The surface we are looking at belongs to a probable branched-chain amino acid aminotransferase from Alphaproteobacteria. Our helical minibinder covered a stretch of its strands and loops, where hydrophobic patches lay beside charged side chains and exposed backbone.

The target: MAVVTYFKGDWHDGAPLVQSSMAQSFMHGSTVFDGARAFDGCVPDLDRHISRLINSADVMGLRSPFTVQEITNLAIEGIRKFPAGSELYIRPALFAEGGFLIPDPDDVCFVMVIFEAPMPKPDGFSVCLSSYRRPNPDMAPTEAKAACLYPASSLAIAEANKKGFENAIMRDGADNVVEFASSNLWLVKDGEVVTPAHNHTFLNGITRQRVISLLGDAGIEVRQRNIKYSEVIAADEVFSTGNLGKVLPVTRVGDHHFQVGPVCSKAREVYFSYAACSRV

The starting binder: SRSDAEELRRAFEEVQRRHGMRLSERQRREVDALIEAVADGDDDAATRALFRLQMAGMSPENFIYLLAVLAEHGDANVVSRFLLQMPDS

Predicted complex (target, then binder):
């Protein structure tokens, strides 16, 4: 069993069809989604990921047919369909069937896919600077994790892959570095731990928020400020936060190479210690 | 290892039979390239083969089944690094 899907009261092996050809979200891109991670019997911050899903739906004019608690219970039920200790990605989504240009908030469907996804080793990945930008919050609904925001990220990753890099650094319209195409960005320079200030052009990731808090509890202050690309390539460490791999080092930015560093390693240590306290 | 690569090929063939997958010639070439890269321990070549397979028209469900096999019988870290492209902030 590699993938299960919950839809309309049933669990399916695999990926059933869930959306009509005239579904409002299919036609106009109003689908929202989130992600959570299961590993070693732990599902850290599952409730926060589900709460963010509901908030994303609200931003996009969708009313969730389920509460946070109901979706959380469904996620736990689905996780238990896999062998104990399985490494899983939990991907809930909400989409509208009804409406036209504007979604009908009362005709919203819930779907959740859970699939096997191994935890990455912390040995690093490569990025390059993208020509694609994150939109300002008055250009697109950047506070939602909405499907309609991800074509630019997809194009940024495709651009990077053609150049031989795994992911991309994205900037806002004012040339500030804001995140990687699919995860939040961090750097360390001269003992200072820095992550871009949340200027509402990118998601304030659940893992990013958790790591800021955990490093603070460990006596490590995180500076949240604007960052230019020149600072990234001059950093002592570069690392990411995200749902799939939690805290991961970056070892190459363009032609610049980085070692896995002690701040990234400490962030991983405190994060996985925190995660071990979560319950399924 | 080469014995791990042979096990990987057998596992890919089994999952294809189990799920009724019919691979195109392009898809078969990329699966073969992936197996060879795993046998050689060449993570970059394995990753490139996965990206080409992604573009070769395989359904997302079938792709997930093949990634699960790669993780179990081949190179789990290549799968994980490939999945980092997911919207994950």
């Amino acid at each position: 069993m590699a993938v299960v899907t919950y839809f309309k009261g049933d669990w399916h092996d695999g990926a059933p069809l869930v959306q009509s050809s005239m579904a409002q979200s299919f036609m106009h891109g109003s689908t929202v989604f989130d992600g959570a991670r299961a590993f070693d019997g732990c599902v850290p911050d599952l409730d926060r990921h589900i709460s963010r899903l509901i908030n994303s739906a609200d931003v996009m004019g969708l009313r969730s047919p389920f509460t946070v608690q109901e979706i959380t219970n469904l996620a736990i039920e689905g996780i238990r369909k896999f062998p104990a200790g399985s490494e899983l990605y939990i991907r809930p989504a909400l989409f509208a069937e009804g409406g036209f240009l504007i979604p009908d908030p009362d005709d919203v469907c819930f779907v959740m896919v859970i699939f096997e996804a191994p935890m990455p080793k912390p040995d690093g990945f490569s990025v390059c600077l993208s020509s694609y930008r994150r939109p300002n919050p008055d250009m697109a609904p950047t506070e939602a994790k909405a499907a309609c925001l991800y074509p630019a990220s997809s194009l940024a990753i495709a651009e990077a892959n053609k150049k031989g890099f795994e992911n991309a650094i994205m900037r806002d319209g004012a040339d500030n570095v804001v995140e990687f195409a699919s995860s939040n960005l961090w750097l360390v320079k001269d003992g200072e731990v820095v992550t871009p200030a949340h200027n509402h052009t990118f998601l304030n990731g659940i893992t990013r928020q958790r790591v800021i808090s955990l490093l603070g509890d460990a006596g490590i202050e995180v500076r949240q400020r604007n960052i230019k690309y020149s600072e990234v390539i001059a950093a002592d460490e570069v690392f990411s936060t995200g749902n799939l791999g939690k805290v991961l080092p970056v070892t190459r930015v363009g032609d610049h190479h980085f070692q896995v560093g002690p701040v990234c390693s400490k962030a991983r240590e405190v994060y996985f210690s925190y995660a071990a306290c979560s319950r399924v | 290892s080469r014995s791990d690569a042979e096990e990987l090929r057998r596992a890919f063939e089994e999952v294809q039979r189990r799920h009724g997958m019919r691979l195109s010639e392009r898809q078969r070439r990329e699966v073969d390239a992936l197996i060879e890269a795993v046998a050689d321990g060449d993570d970059d070549a394995a990753t490139r083969a996965l990206f080409r397979l992604q573009m070769a028209g395989m359904s997302p469900e079938n792709f997930i089944y093949l990634l699960a096999v790669l993780a179990e019988h081949g190179d789990a870290n290549v799968v994980s690094r490939f999945l980092l492209q997911m919207p994950d902030s």

The binder's fourth helix lay near the target's N-terminus, its fifth followed the target loop around Pro118, and its tail reached toward Ser182 and Asn243. All structures and binding effects here were computed, and none has been tested experimentally.

## Candidate 1: Position 86

We began with Met86→Gln in the binder's tail, and the predicted outcome was a decline in binding. Methionine had rested against the target's Tyr89 and Phe115, whereas glutamine only grazed them. A polar amide was probably a poor partner for those aromatic rings.

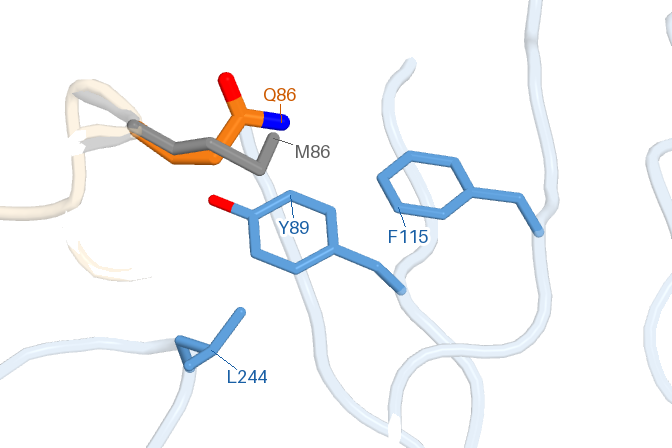
Met86→Gln beside target Tyr89, Phe115 and Leu244, with the old side chain gray, the new one orange and target residues blue. Each close-up shows one of several predicted models, with close polar atoms joined by dashes; the description keeps to bonds found in a majority of the models.

## Candidate 2: Position 81

When Arg81→Phe was introduced in the fifth helix, the modelled complex was weaker. Arginine had formed a salt bridge with target Glu166; phenylalanine leaned on target Asn161 instead. New hydrogen bonds elsewhere apparently could not offset losing a polar partner for that acid. The starting design remained the current lead.

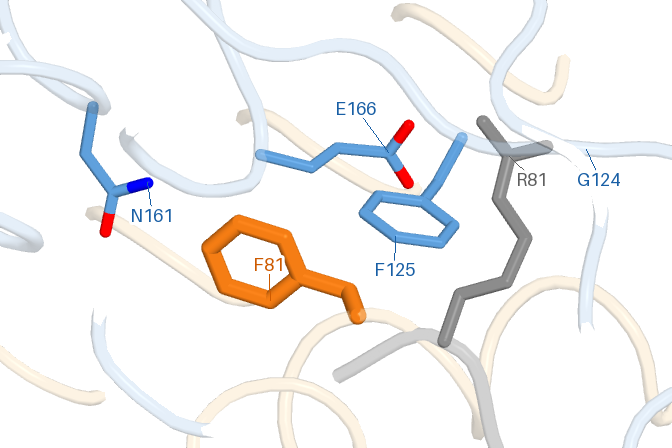
Arg81→Phe with target Gly124, Phe125, Asn161 and Glu166.

## Candidate 3: Position 88

Predicted affinity after Asp88→Gly improved. This tail aspartate had hydrogen-bonded to target Tyr89 and the backbone of Asn243 and Leu244. Glycine gave that up but kept the backbone pairing with target Ser182 and Asn243, while its binder neighbors Pro87 and Ser89 gained hydrogen bonds. Perhaps the tail settled more easily without a charged side chain to bury. This became the current lead.

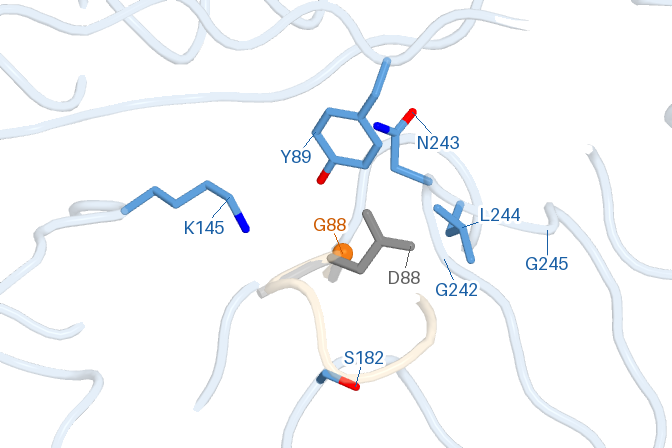
Asp88→Gly among target Tyr89, Lys145, Ser182 and the loop from Gly242 to Gly245.

## Candidate 4: Position 51

For Phe51→Met, in the third helix, binding was expected to hold about steady. Both side chains lay against target Asn161, suggesting that this contact did not need a ring. We kept phenylalanine.

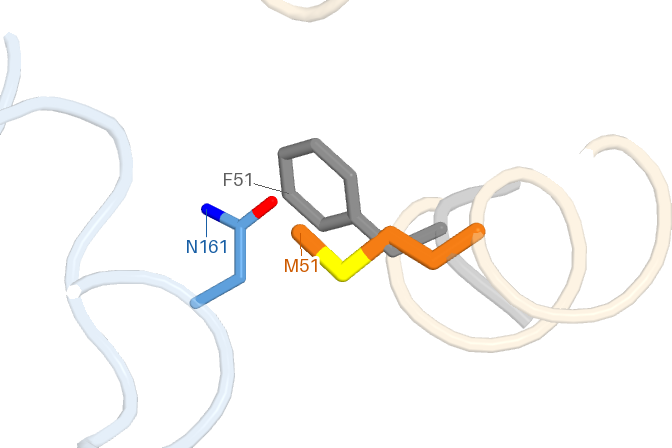
Phe51→Met next to target Asn161.

## Candidate 5: Position 79

Next came Val79→Asp, and the computed verdict was a large loss. Valine, in the fifth helix, had sat against target Pro118, which aspartate scarcely reached. The binder's Asn77 also lost its hydrogen bonds to target Lys121 and Asp123. Putting a charge beside the nonpolar proline ring probably unsettled this whole stretch.

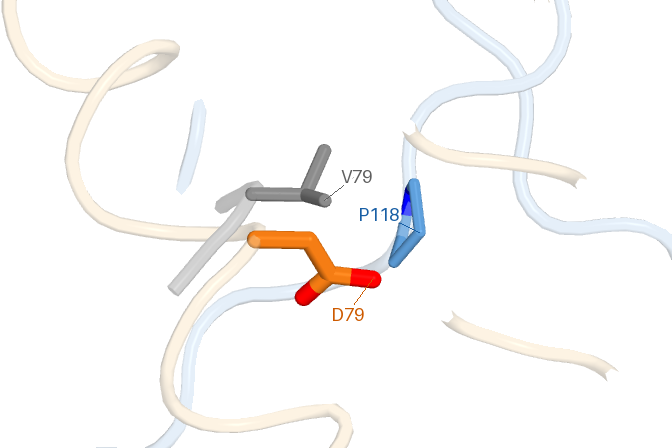
Val79→Asp beside target Pro118.

## Candidate 6: Position 80

One residue along, we made the replacement Ser80→Ala, and the predicted result was an improvement. Both residues nestled against target Pro118 and Pro120, but serine had made no hydrogen bond to the target. Alanine plausibly suited those nonpolar rings better, and it also favors a helix. It joined Gly88 in the current lead.

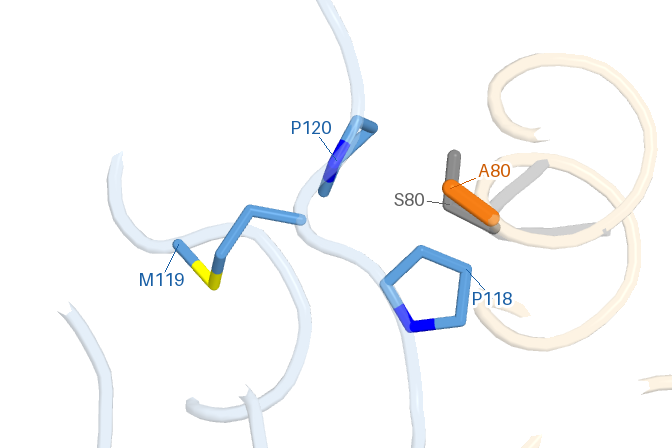
Ser80→Ala against target Pro118, Met119 and Pro120.

## Candidate 7: Position 81

With Arg81→Glu, the modelled complex was weaker. In the current lead, arginine formed salt bridges with target Asp123 and Glu166 and a hydrogen bond to the backbone of Gly124. Glutamate put a negative charge near those same acids, so repulsion was the likely cost.

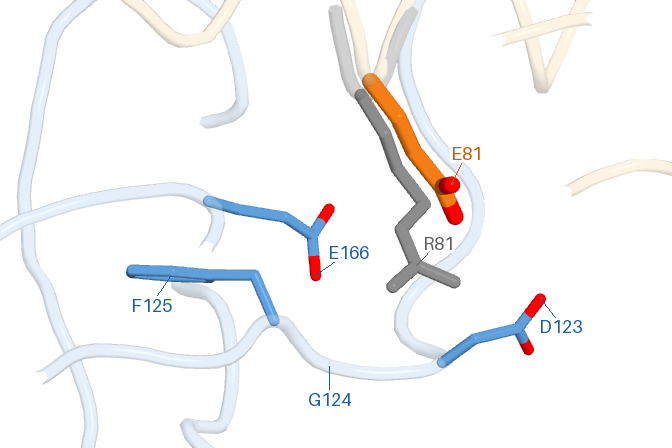
Arg81→Glu with target Asp123, Gly124, Phe125 and Glu166.

## Candidate 8: Positions 71 and 89

Predicted affinity after Ala71→Lys/Ser89→His was reduced. In the fourth helix, lysine traded alanine's glancing contact with target Pro118 for a salt bridge to Glu116. At the binder's tip, histidine kept serine's hydrogen bonds to target Arg52 and Glu179 but lost those to Lys145, Ser182 and Ser183. The ring may have disturbed that network, though we could not separate the two replacements.

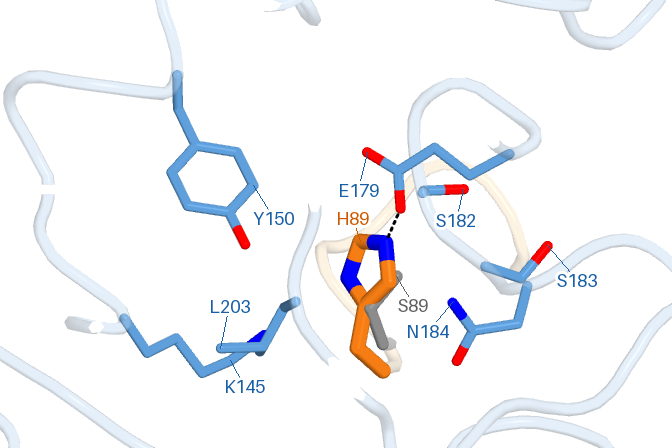
Ser89→His with target Lys145, Glu179, Ser182, Ser183 and Leu203.

## Candidate 9: Positions 51 and 86

For Phe51→Arg/Met86→His, binding was expected to stay about the same. Arginine added a hydrogen bond to target Asn161. Histidine kept methionine's contacts with target Tyr89 and Leu244 but lost Phe115. The effects may have cancelled, or both may have been small, and neither replacement was kept.

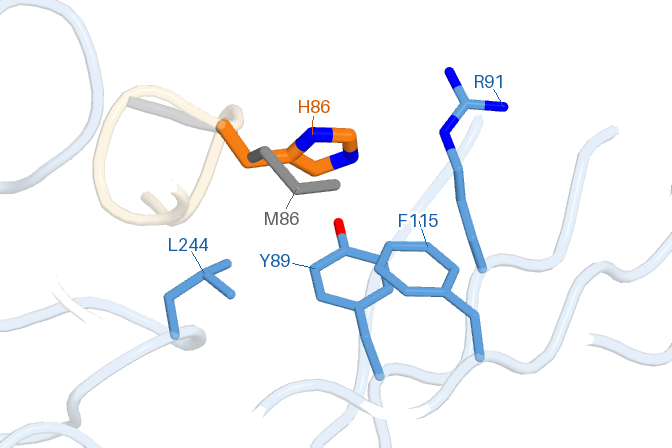
Met86→His near target Tyr89, Arg91, Phe115 and Leu244.

## Candidate 10: Positions 83 and 86

We then tried Leu83→Trp/Met86→Ile, and the computed verdict was a gain. Leucine, in the fifth helix, had touched target Ala117; tryptophan reached Phe115 as well. Isoleucine preserved methionine's contacts with target Tyr89, Phe115 and Leu244, and the third and fourth helices picked up contacts too. Fuller coverage of this hydrophobic patch was a plausible explanation, although neither replacement was tested alone. Both entered the current lead.

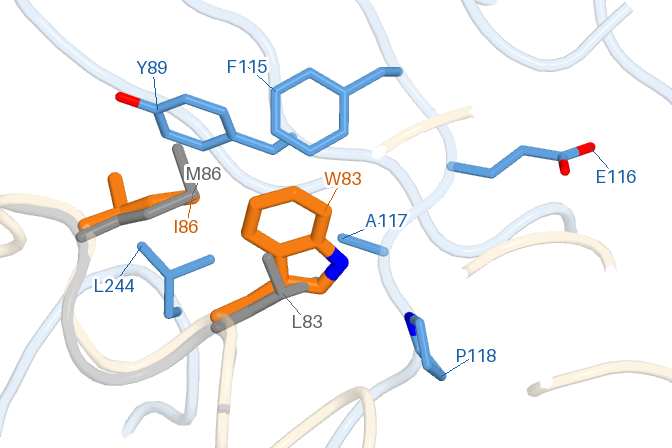
Leu83→Trp/Met86→Ile beside target Tyr89, Phe115, Ala117 and Leu244.

## Candidate 11: Position 71

The next replacement was Ala71→Val, and the predicted outcome was a decline. Valine made fuller contact with target Pro118 than alanine had, and no other contact was lost. The contacts therefore did not explain this result.

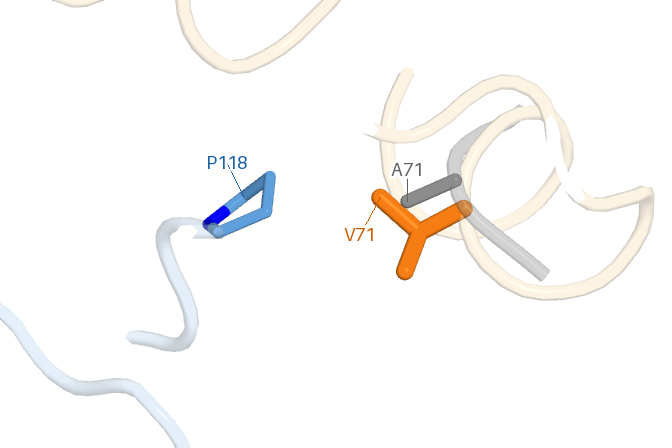
Ala71→Val next to target Pro118.

## Candidate 12: Position 64

When Ile64→Met went into the fourth helix, the modelled complex was weaker. Isoleucine had touched target Ala2, Val3 and Phe115. Methionine lost Ala2, and the binder's Ile86 lost touch with Phe115. The stiffer, branched side chain may have held this nonpolar cluster together better.

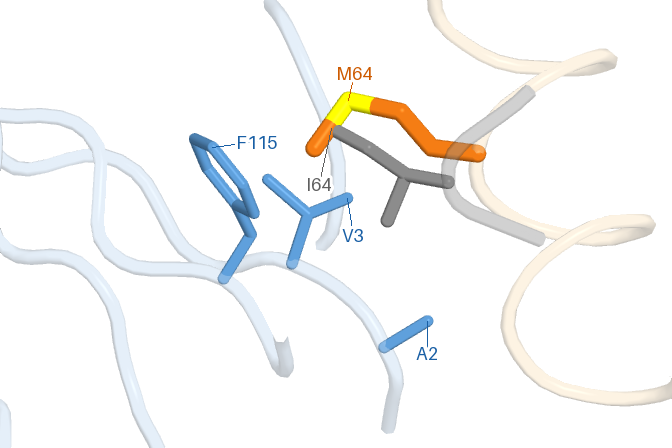
Ile64→Met with target Ala2, Val3 and Phe115.

## Candidate 13: Positions 87 and 89

Predicted affinity after Pro87→Gly/Ser89→Asn fell. Proline had fitted against target Phe33 and Tyr150, with a backbone hydrogen bond to Lys145, and glycine lost all of that. Asparagine kept serine's hydrogen bonds and added others to the target backbone at Leu203 and Ile206. Losing proline's ring and rigidity may have outweighed those additions, but the pair left that uncertain.

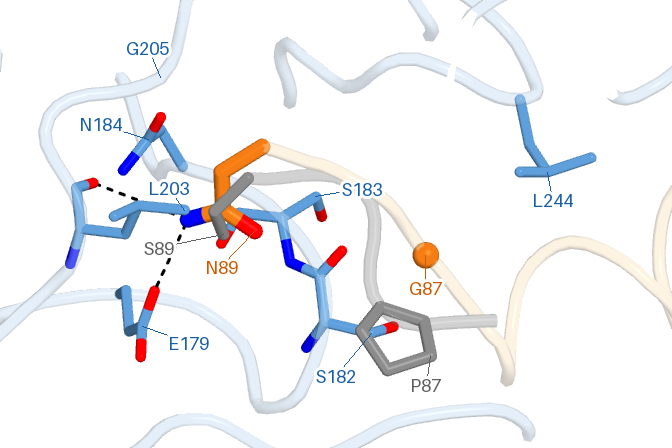
Pro87→Gly/Ser89→Asn near target Glu179, Ser182, Ser183, Asn184 and Leu203.

## Candidate 14: Position 81

For Arg81→His, binding was expected to hold roughly level. Histidine replaced arginine's salt bridges with hydrogen bonds to the same target acids, Asp123 and Glu166, and touched Phe125. Alongside the phenylalanine and glutamate results, this suggested that donating hydrogen bonds could suffice without a full positive charge. Arginine stayed.

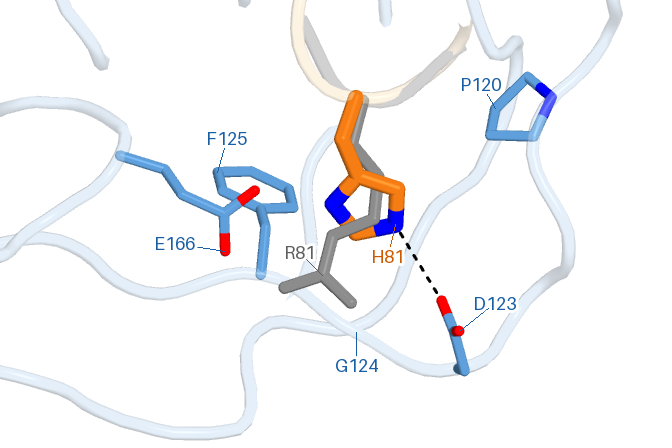
Arg81→His with target Pro120, Asp123, Gly124, Phe125 and Glu166.

## Candidate 15: Position 77

We turned to Asn77→Tyr, and the computed verdict was a large loss. Asparagine, early in the fifth helix, had hydrogen-bonded to target Asp123 and the backbone of Lys121. Tyrosine kept Asp123 but let go of Lys121, and the third helix lost contacts too. The short amide probably fitted this loop in a way the long ring could not.

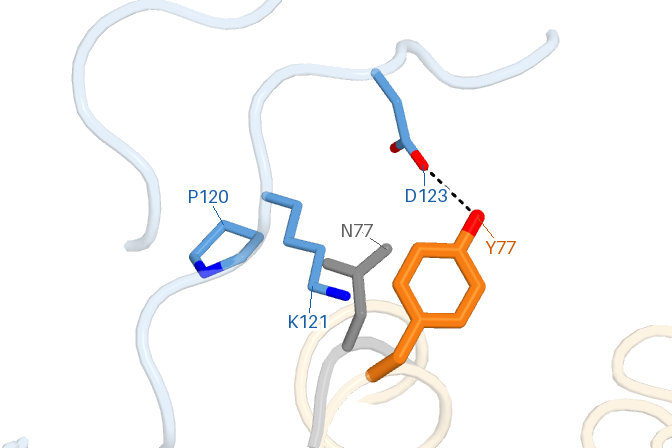
Asn77→Tyr beside target Pro120, Lys121 and Asp123.

## Candidate 16: Positions 79 and 84

We made the replacements Val79→Phe/Leu84→Tyr in the fifth helix, and the predicted outcome was a steep decline. Phenylalanine lost valine's hold on target Pro118 and found no lasting partner. Tyrosine kept leucine's contacts with target Phe125 and Leu248 and gained Pro120 and Asn167, but lost Leu244. Either ring could have been responsible, though losing the Pro118 contact echoed Val79→Asp.

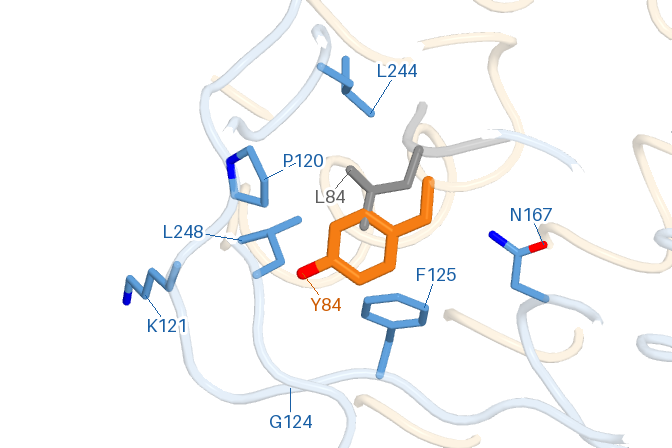
Leu84→Tyr among target Pro120, Phe125, Asn167, Leu244 and Leu248.

## What the target favored

The best design overall was candidate 10, carrying Ser80→Ala/Leu83→Trp/Met86→Ile/Asp88→Gly. It was predicted to bind far better than the starting design, and its interface was modelled with confidence.

Its sequence: SRSDAEELRRAFEEVQRRHGMRLSERQRREVDALIEAVADGDDDAATRALFRLQMAGMSPENFIYLLAVLAEHGDANVVARFWLQIPGS

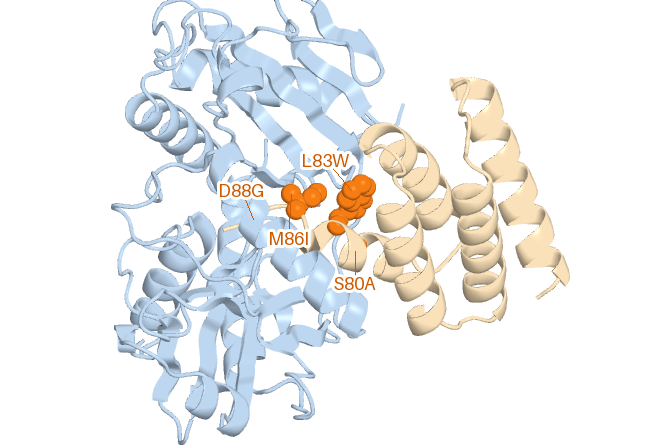
The final complex, with the target pale blue, the binder pale orange and the side chains that differ from the start as orange spheres.

So what did this target want? The predictions favored a nonpolar face on the binder: compact Val79 and Ala80 against the target's prolines, Ile64, Trp83 and Ile86 around target Phe115, and Leu84 against target Phe125 and Leu244. Beside that face, they favored the short amide of Asn77 and a hydrogen-bond donor, arginine or histidine, at position 81 facing the target's acids. In the tail, they favored glycine at 88, pairing through its backbone, with Pro87 and Ser89 retained, though those two were only changed alongside another residue. Binder position 51 appeared tolerant.

The predictions argued most strongly against aspartate at binder position 79, tyrosine at 77, and aromatic rings at 79 and 84 together. They also disfavored glutamate or phenylalanine at 81, glutamine at 86, methionine at 64 and valine at 71. On this surface, adding a contact did not reliably improve predicted binding, and trimming a side chain sometimes did.